DIB1 is a small eukaryotic protein of the spliceosome. The site considered here spans two helical segments, a strand and nearby loops, and it mixes hydrophobic and charged side chains.

Target sequence: MSYFLPHLTNGWQVDQAILSEEDRVVVIRFGHDWDPTCMKMDETLYGIAEKVKNFAVDITEVPDFNKMYELYDPCTVMFFFRNKHIMIDLGTGNNNKINWALEDKQELIDIIETVYRGARKGRGLVVSPKDYSTKYKY

Starting design, a three-helix minibinder of 71 residues: EPMTPEEVQAEVMEYLRAIRGVLVDVDDYFEYRLEVHRAYRRAEATGDWAALREEMRELLRELLEAARARQ

The two are predicted to dock like this:
């Protein structure tokens, strides 16, 4: 396996990435490139890279956000739009992040499209088109 | 010795991390972050890092006053 996503290597770069896009969703995968869950999620994120700005962050190298975003899982994916963290109700009880490997590209596309449409209207919380409550509980 | 941009950037990130715990509304934190990064760009253009620190404090004071007025 090779590394698929552009890496952000310090806290400043993470902020710059979140601030970088006026009309696209920024997706950040926090974790480690060697983690099996991250590896699966990175493959899915890479497959949609033309539609969004995807980044990888190693949570040991860049600990700046660990407490703020509770980055204690092996893999965490978060969505940002125009400087704001966008929450999504996945049915799991954790609206802040995806902490499992979503292997279906179309499911991830549908989630990101939902985030985009809601965030563009000024919403900070959107509802996932698919319910994941039977797969994961928070 | 003058501070490098990287050293200033690290100080900014430390300040933002500390302030996150002070701001009750997460939207206030995001707005503050945006304004601090704008202030950094102004200070970068002039080389005046002391002015940046003062501007960051003033922005926070203004934001807390506005947040308090909403209660």
């Amino acid at each position: 396996m090779s590394y698929f996503l552009p890496h952000l290597t310090n806290g400043w770069q993470v902020d710059q990435a979140i601030l970088s896009e006026e009309d696209r969703v920024v997706v950040i995968r926090f974790g480690h490139d060697w983690d099996p869950t991250c590896m699966k999620m990175d493959e899915t994120l890479y497959g949609i890279a033309e539609k969004v700005k995807n980044f990888a962050v190693d949570i040991t190298e860049v600990p700046d956000f660990n407490k703020m975003y509770e980055l204690y899982d092996p893999c965490t994916v978060m969505f940002f739009f125009r400087n704001k963290h966008i929450m999504i109700d996945l049915g799991t009880g954790n609206n802040n992040k995806i902490n499992w490997a979503l292997e279906d590209k179309q499911e991830l596309i549908d989630i990101i499209e939902t985030v985009y449409r809601g965030a563009r209207k000024g919403r900070g919380l959107v509802v996932s088109p698919k319910d994941y409550s039977t797969k994961y509980k928070y | 010795e003058p501070m490098t941009p990287e050293e200033v950037q690290a100080e900014v990130m430390e300040y933002l991390r500390a302030i996150r715990g002070v701001l009750v509304d997460v939207d206030d934190y995001f707005e503050y972050r945006l304004e601090v990064h704008r202030a950094y760009r102004r200070a970068e253009a002039t080389g005046d890092w002391a002015a940046l620190r003062e501007e960051m404090r003033e922005l926070l004071r203004e934001l807390l006053e506005a947040a308090r007025a909403r209660q």

All structures and binding outcomes below come from computational prediction, with none measured experimentally. Each variant is compared with the working design, the best so far. Residues belong to the binder unless marked as the target's.

## Variant 1

Q9L/L16Y/R17H/Y29V is predicted to diminish binding sharply. In the starting design, Q9 rests on target W12, R17 forms a salt bridge with target D64, and Y29 lies against target M68. The variant cannot be placed reliably, so its new contacts are unknown.

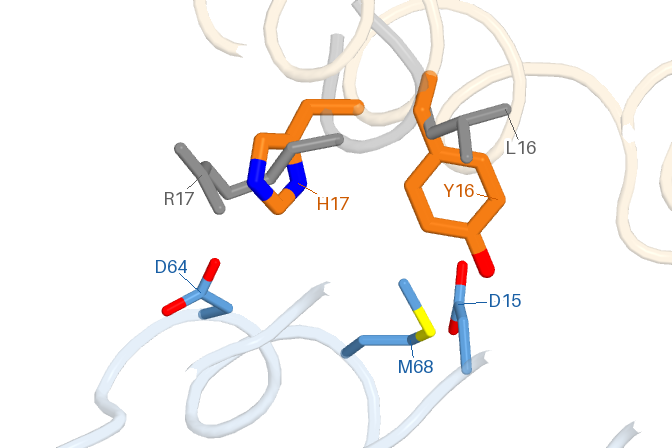
L16Y and R17H are overlaid on the earlier pose near target D15, D64 and M68, with old side chains gray, new ones orange and target residues blue. Each close-up shows one of several predicted models, with close polar atoms joined by dashes; only those that persist from model to model count as bonds in the text.

## Variant 2

With R17N/D27L/Y29I/Y40R, predicted affinity falls steeply. The swaps remove the charge paired with target D64 and the rings covering target M68 and W12. Any of these losses could matter, but no dependable binding mode emerges.

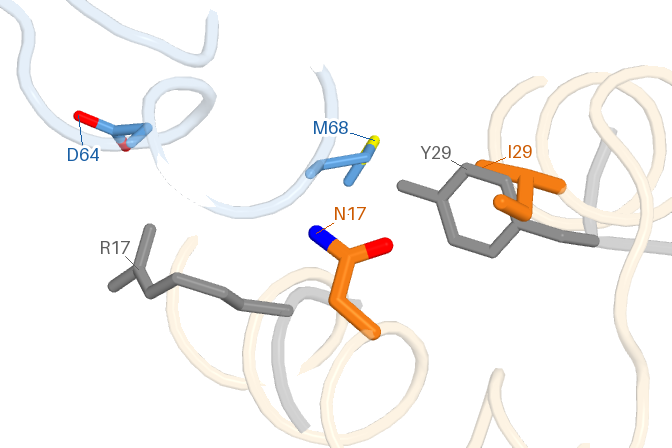
R17N and Y29I are overlaid on the earlier pose beside target D64 and M68.

## Variant 3

M13L/R17E/Y29R/R33H brings a large fall in predicted affinity and leaves the binder's position uncertain. R17 and R33 had paired with target D64 and D15, respectively. Glutamate and a mostly neutral histidine probably suit those acidic partners poorly.

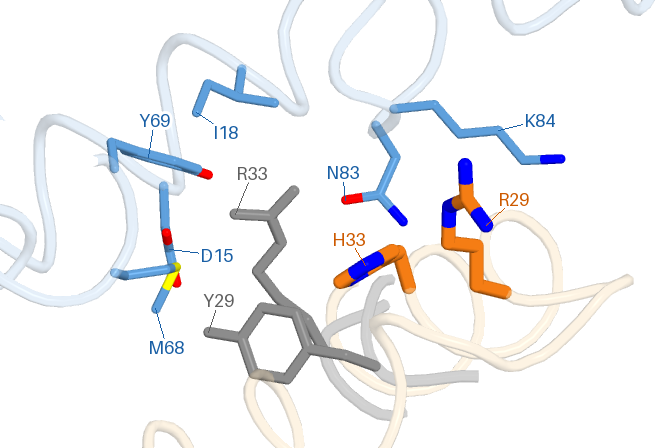
R33H and Y29R are overlaid on the earlier pose near target D15, M68 and N83.

## Variant 4

M13Q/V24H is predicted to diminish binding. On helix 1, Q13 hydrogen-bonds to the backbone of target G11 and W12 but gives up methionine's contact with target D15. Loop position 24 has no stable partner either way. Helix 2 loses hydrogen bonds from R33 and H37, which may outweigh new salt bridges from R20.

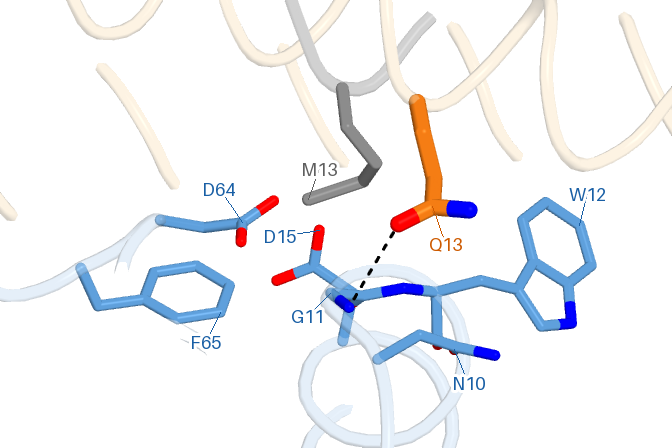
M13Q appears beside target G11, W12 and D15.

## Variant 5

Q9E/M13Q/F30E/R41K leaves predicted affinity essentially unchanged. On helix 2, E30 adds a salt bridge to target K84, where F30 offered packing. Meanwhile, Q13 shifts to target N10 and K41 loses arginine's hydrogen bond to target Q16, so gains and losses may cancel. The starting sequence remains the working design.

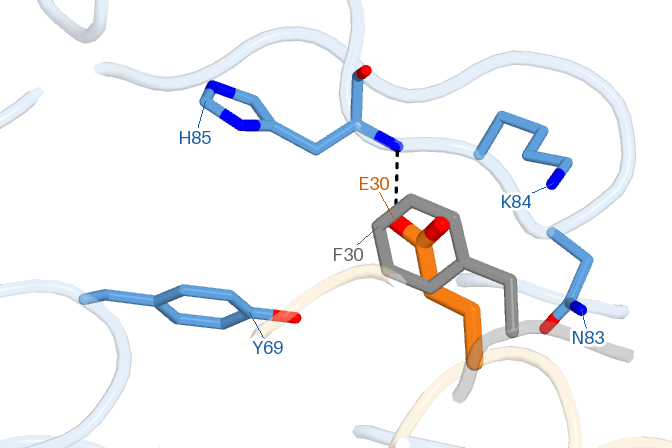
F30E is shown with target N83, K84 and H85.

## Variant 6

M13Q/V24H/Y32F is predicted to boost binding. Q13 stays against target G11 and W12 while hydrogen-bonding to target D15. R20 gains a salt bridge to target D64, and V26 reaches target M68. Only Y32F separates this from variant 4, yet neither ring at 32 steadily touches the target, so its effect is presumably indirect. All three swaps enter the working design.

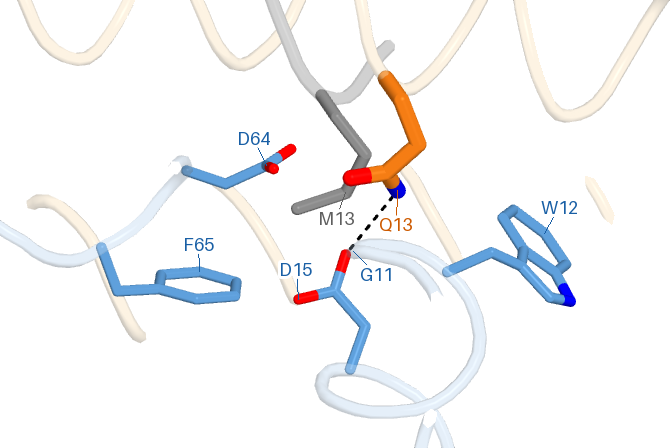
M13Q is drawn among target G11, W12, D15 and D64.

## Variant 7

Predicted affinity falls sharply with R20E/F30W/E31D. On helix 1, E20 loses arginine's salt bridge and hydrogen bond to target D64, which may now repel it. The bulkier W30 shifts toward target D15 and F65, losing the backbone hydrogen bond to target N83. D31 preserves the pairing with target K84.

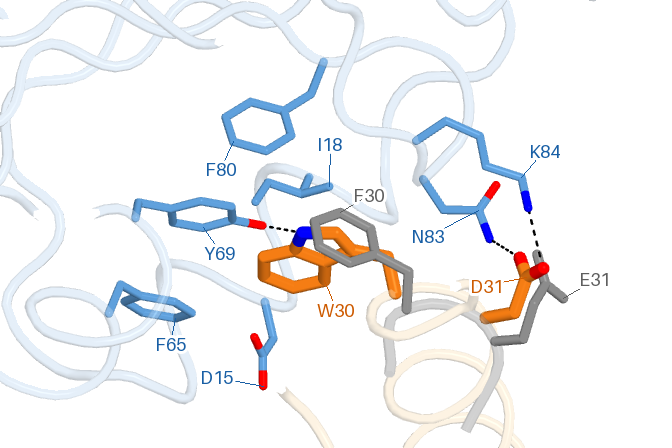
F30W and E31D appear with target F65, Y69, N83 and K84.

## Variant 8

A18L/L34D/Y40F/L63E is predicted to diminish binding greatly, and no credible complex results. L34 had rested on target L19, a hydrophobic neighbor unlikely to welcome aspartate. Positions 18 and 63 had no lasting target contacts, though changing them could disturb the fold.

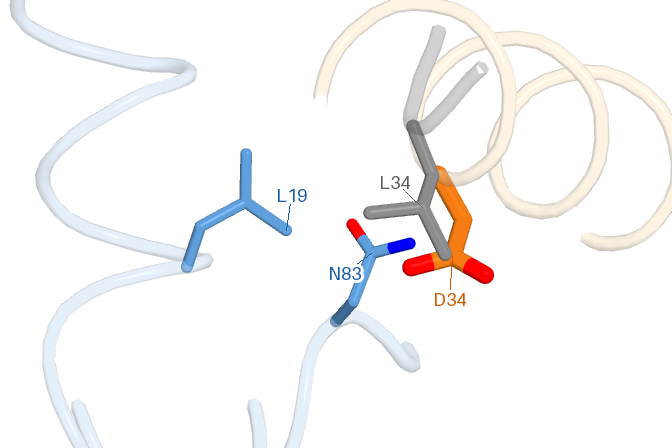
L34D is shown near target L19 and N83.

## Variant 9

For R20I/Y40M/R41Y, the fall in predicted affinity is large. Isoleucine cannot reproduce R20's salt bridge to target D64, and methionine removes the ring lying on target W12. The variant's placement is too uncertain to interpret further.

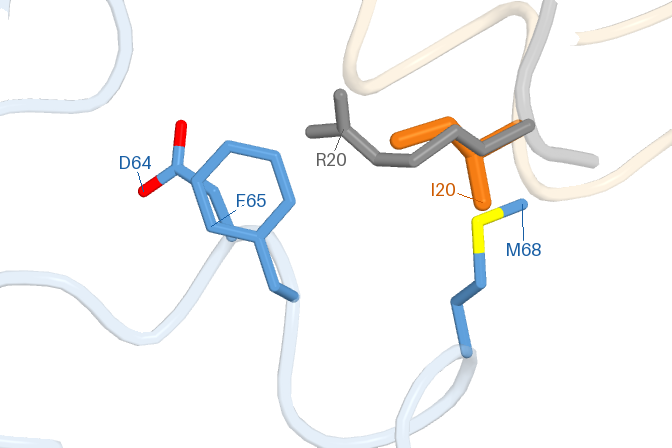
R20I is overlaid on the earlier pose near target D64, F65 and M68.

## Variant 10

Q13L/R33A is predicted to diminish binding severely. Both swaps remove polar partners of target D15: a hydrogen bond from Q13 and a salt bridge from R33. Y29 picks up a hydrogen bond to that aspartate, apparently too little compensation, while F30 loses contact with target N83 and K84.

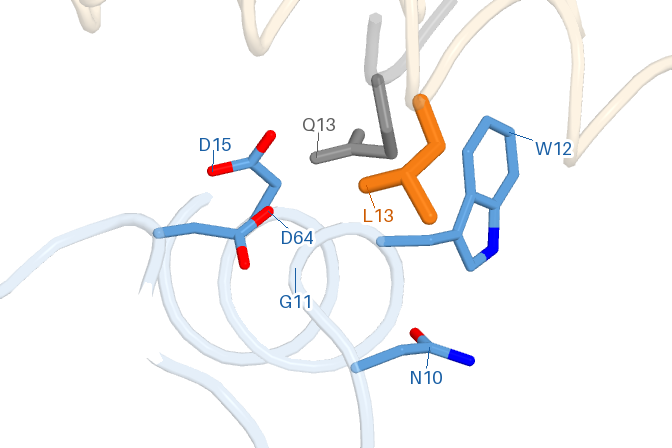
Q13L appears alongside target G11, W12 and D15.

## Variant 11

With R20A/R41L, predicted affinity falls far below that of the working design. Alanine lacks the reach and charge to hold target D64, and F30 again separates from target N83 and K84. Position 41 only grazes the target before and after, making R20A the likelier cause.

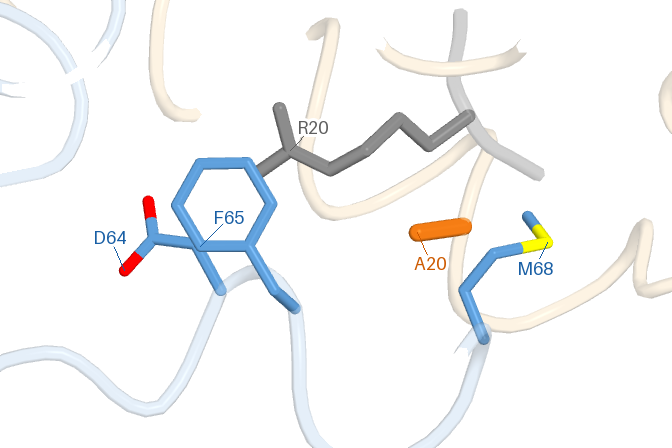
R20A is drawn with target D64, F65 and M68.

## Variant 12

E31N/L34A/H37Y/Y40H is predicted to diminish binding substantially. Neutral N31 loses the salt bridge to target K84, and the short A34 scarcely reaches target L19. Y37 and H40 retain most of their predecessors' contacts, which suggests that the first two swaps cost more.

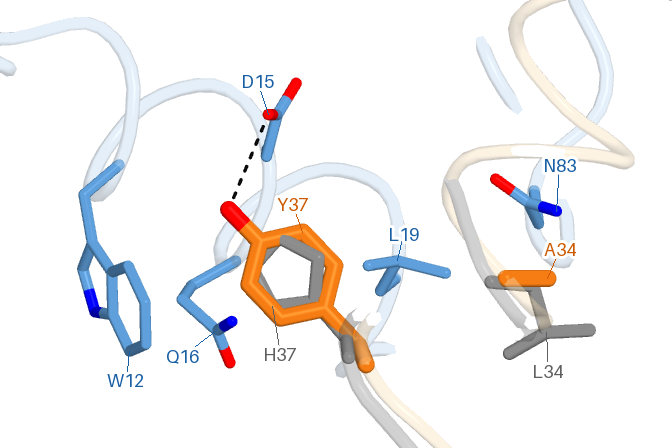
H37Y and L34A are shown with target W12, D15, Q16 and L19.

## Variant 13

R20I/F30Y/E31D produces a steep fall in predicted affinity. I20 keeps contact with target M68 but loses target D64. Y30 retains the backbone hydrogen bond to target N83 while leaving target I18, Y69 and F80, and D31 makes no salt bridge here. Losing two charge pairs plausibly contributes.

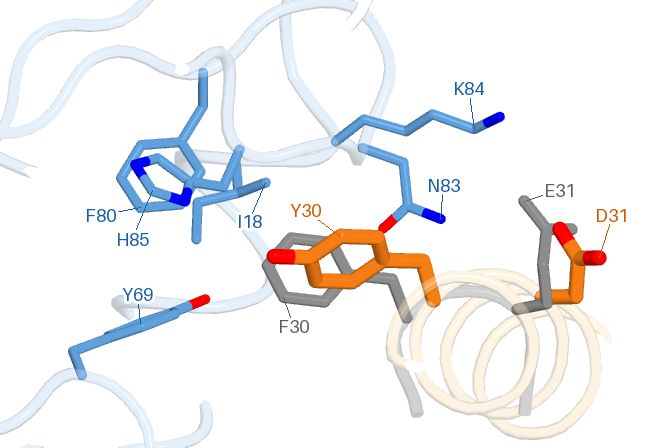
F30Y and E31D appear near target Y69, N83, K84 and H85.

## Variant 14

Predicted affinity falls heavily with R33V/Y40W. Valine still touches target D15 but cannot balance its charge. W40 meets target W12 as tyrosine did, while Q9 and V12 lose their hold on that ring. Both the missing charge and the altered packing may matter.

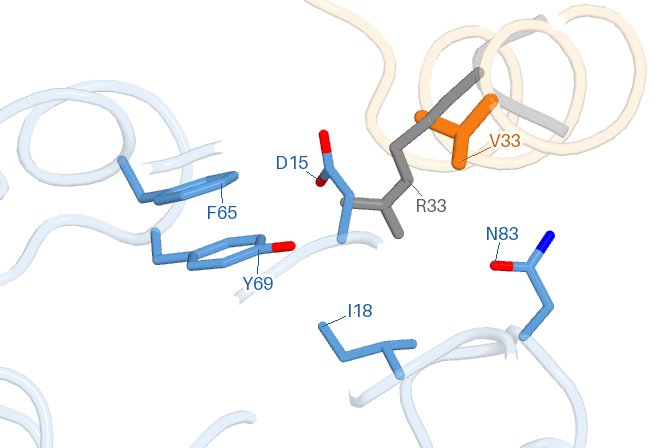
R33V is shown beside target D15, I18 and N83.

## Variant 15

F30E/E31D is predicted to boost binding. E30 gives up phenylalanine's hydrophobic contacts with target I18 and F80, but hydrogen-bonds to target Y69 and the backbone of target H85. D31 keeps the salt bridge to target K84, and D27 adds another. An acidic cluster seems well suited to this lysine-bearing loop, and both swaps are carried forward.

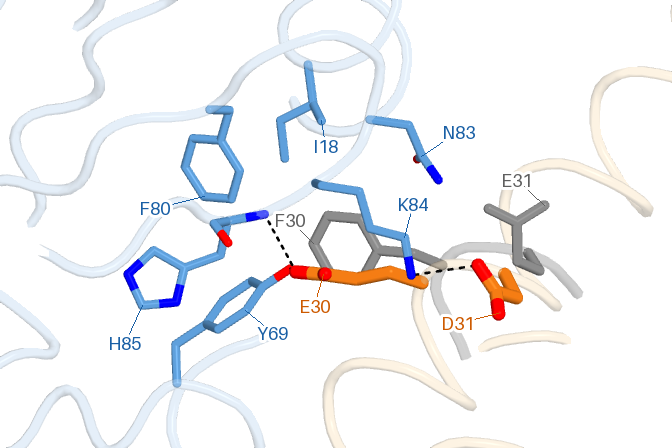
F30E and E31D are drawn with target Y69, F80, K84 and H85.

## Variant 16

With D25V/V26P/L34Q/R41K, predicted affinity rises. P26 keeps valine's contacts with target M68 and Y69 and may stiffen the start of helix 2. Q34 settles against target N83, which leucine only brushed, while positions 25 and 41 remain without stable partners. Elsewhere, L16 reaches target W12 and H24 meets target K67. The four swaps join the working design, their individual contributions unresolved.

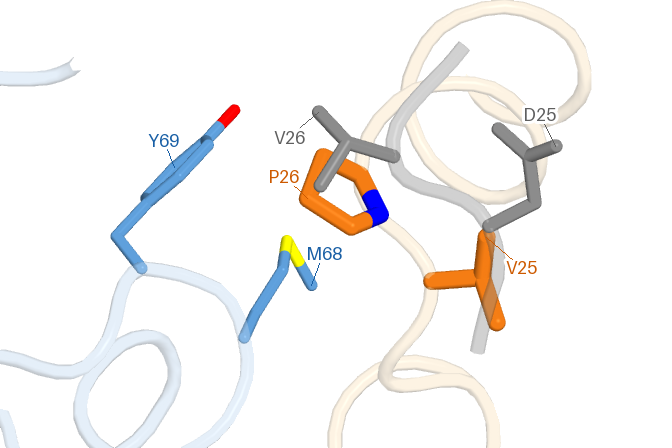
V26P and D25V appear near target M68 and Y69.

## Variant 17

E1G/L16F/M56G is predicted to diminish binding. F16 keeps leucine's contact with target W12 and adds target D15, so the contacts offer no clear explanation. Glycine at 56, away from the interface, might destabilize helix 3.

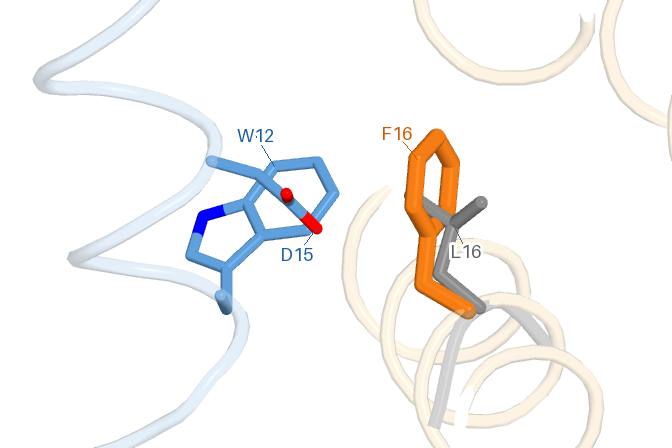
L16F is shown with target W12 and D15.

## Variant 18

Predicted affinity falls with H24W/E30M/Q34V/H37S. M30 loses glutamate's hydrogen bond to target Y69 and salt bridge to target K84. The smaller V34 and S37 make only marginal contact, and helix 1 loses packing against target W12. W24 adds contact with target M68, apparently not enough to compensate.

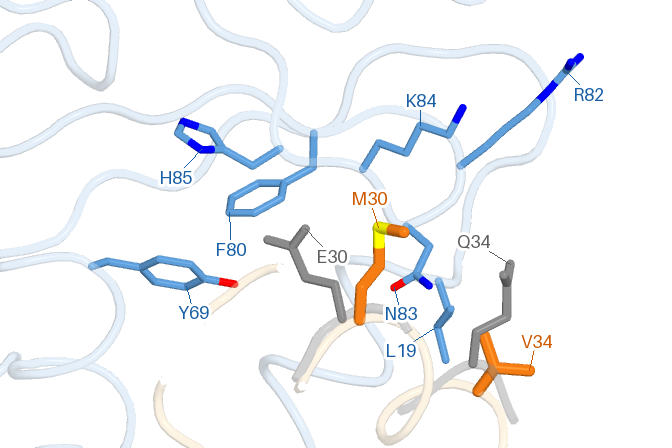
E30M and Q34V appear with target L19, Y69, N83 and K84.

## The final design

Variant 16 is the best overall, with predicted affinity far above the start and a confidently modelled interface. It carries M13Q/V24H/D25V/V26P/F30E/E31D/Y32F/L34Q/R41K.

Final sequence: EPMTPEEVQAEVQEYLRAIRGVLHVPDDYEDFRQEVHRAYKRAEATGDWAALREEMRELLRELLEAARARQ

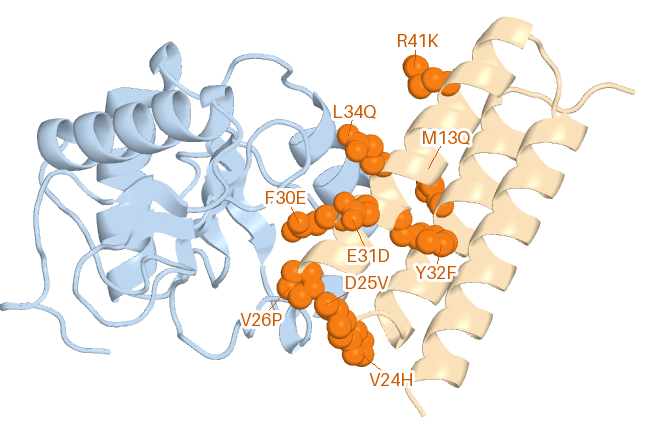
The final complex shows the target in pale blue and the binder in pale orange, with side chains that differ from the start as orange spheres.

## What this target wants

The predictions favor complementary charges in two places. Arginines at 20 and 33 engage target D15, with R20 also pairing with target D64. Acidic side chains at 27, 30 and 31 surround target K84, and E30 also hydrogen-bonds to target Y69 and, through a backbone interaction, target N83.

Around these charges, the favored design supplies close packing. Q9, V12, Q13 and L16 cover target W12, P26 fits against target M68 and Y69, Q34 meets target N83, and H37 rests on target L19. Y29 combines packing against target M68 with a hydrogen bond to target D15.

Because swaps always came in groups, rules for single positions remain inferences. Every variant replacing Y40 fares much worse, for example, although it is not among the final contacts. The predictions argue most consistently against neutralizing or reversing the charge at 20, replacing R33, or stripping acidic partners from target K84.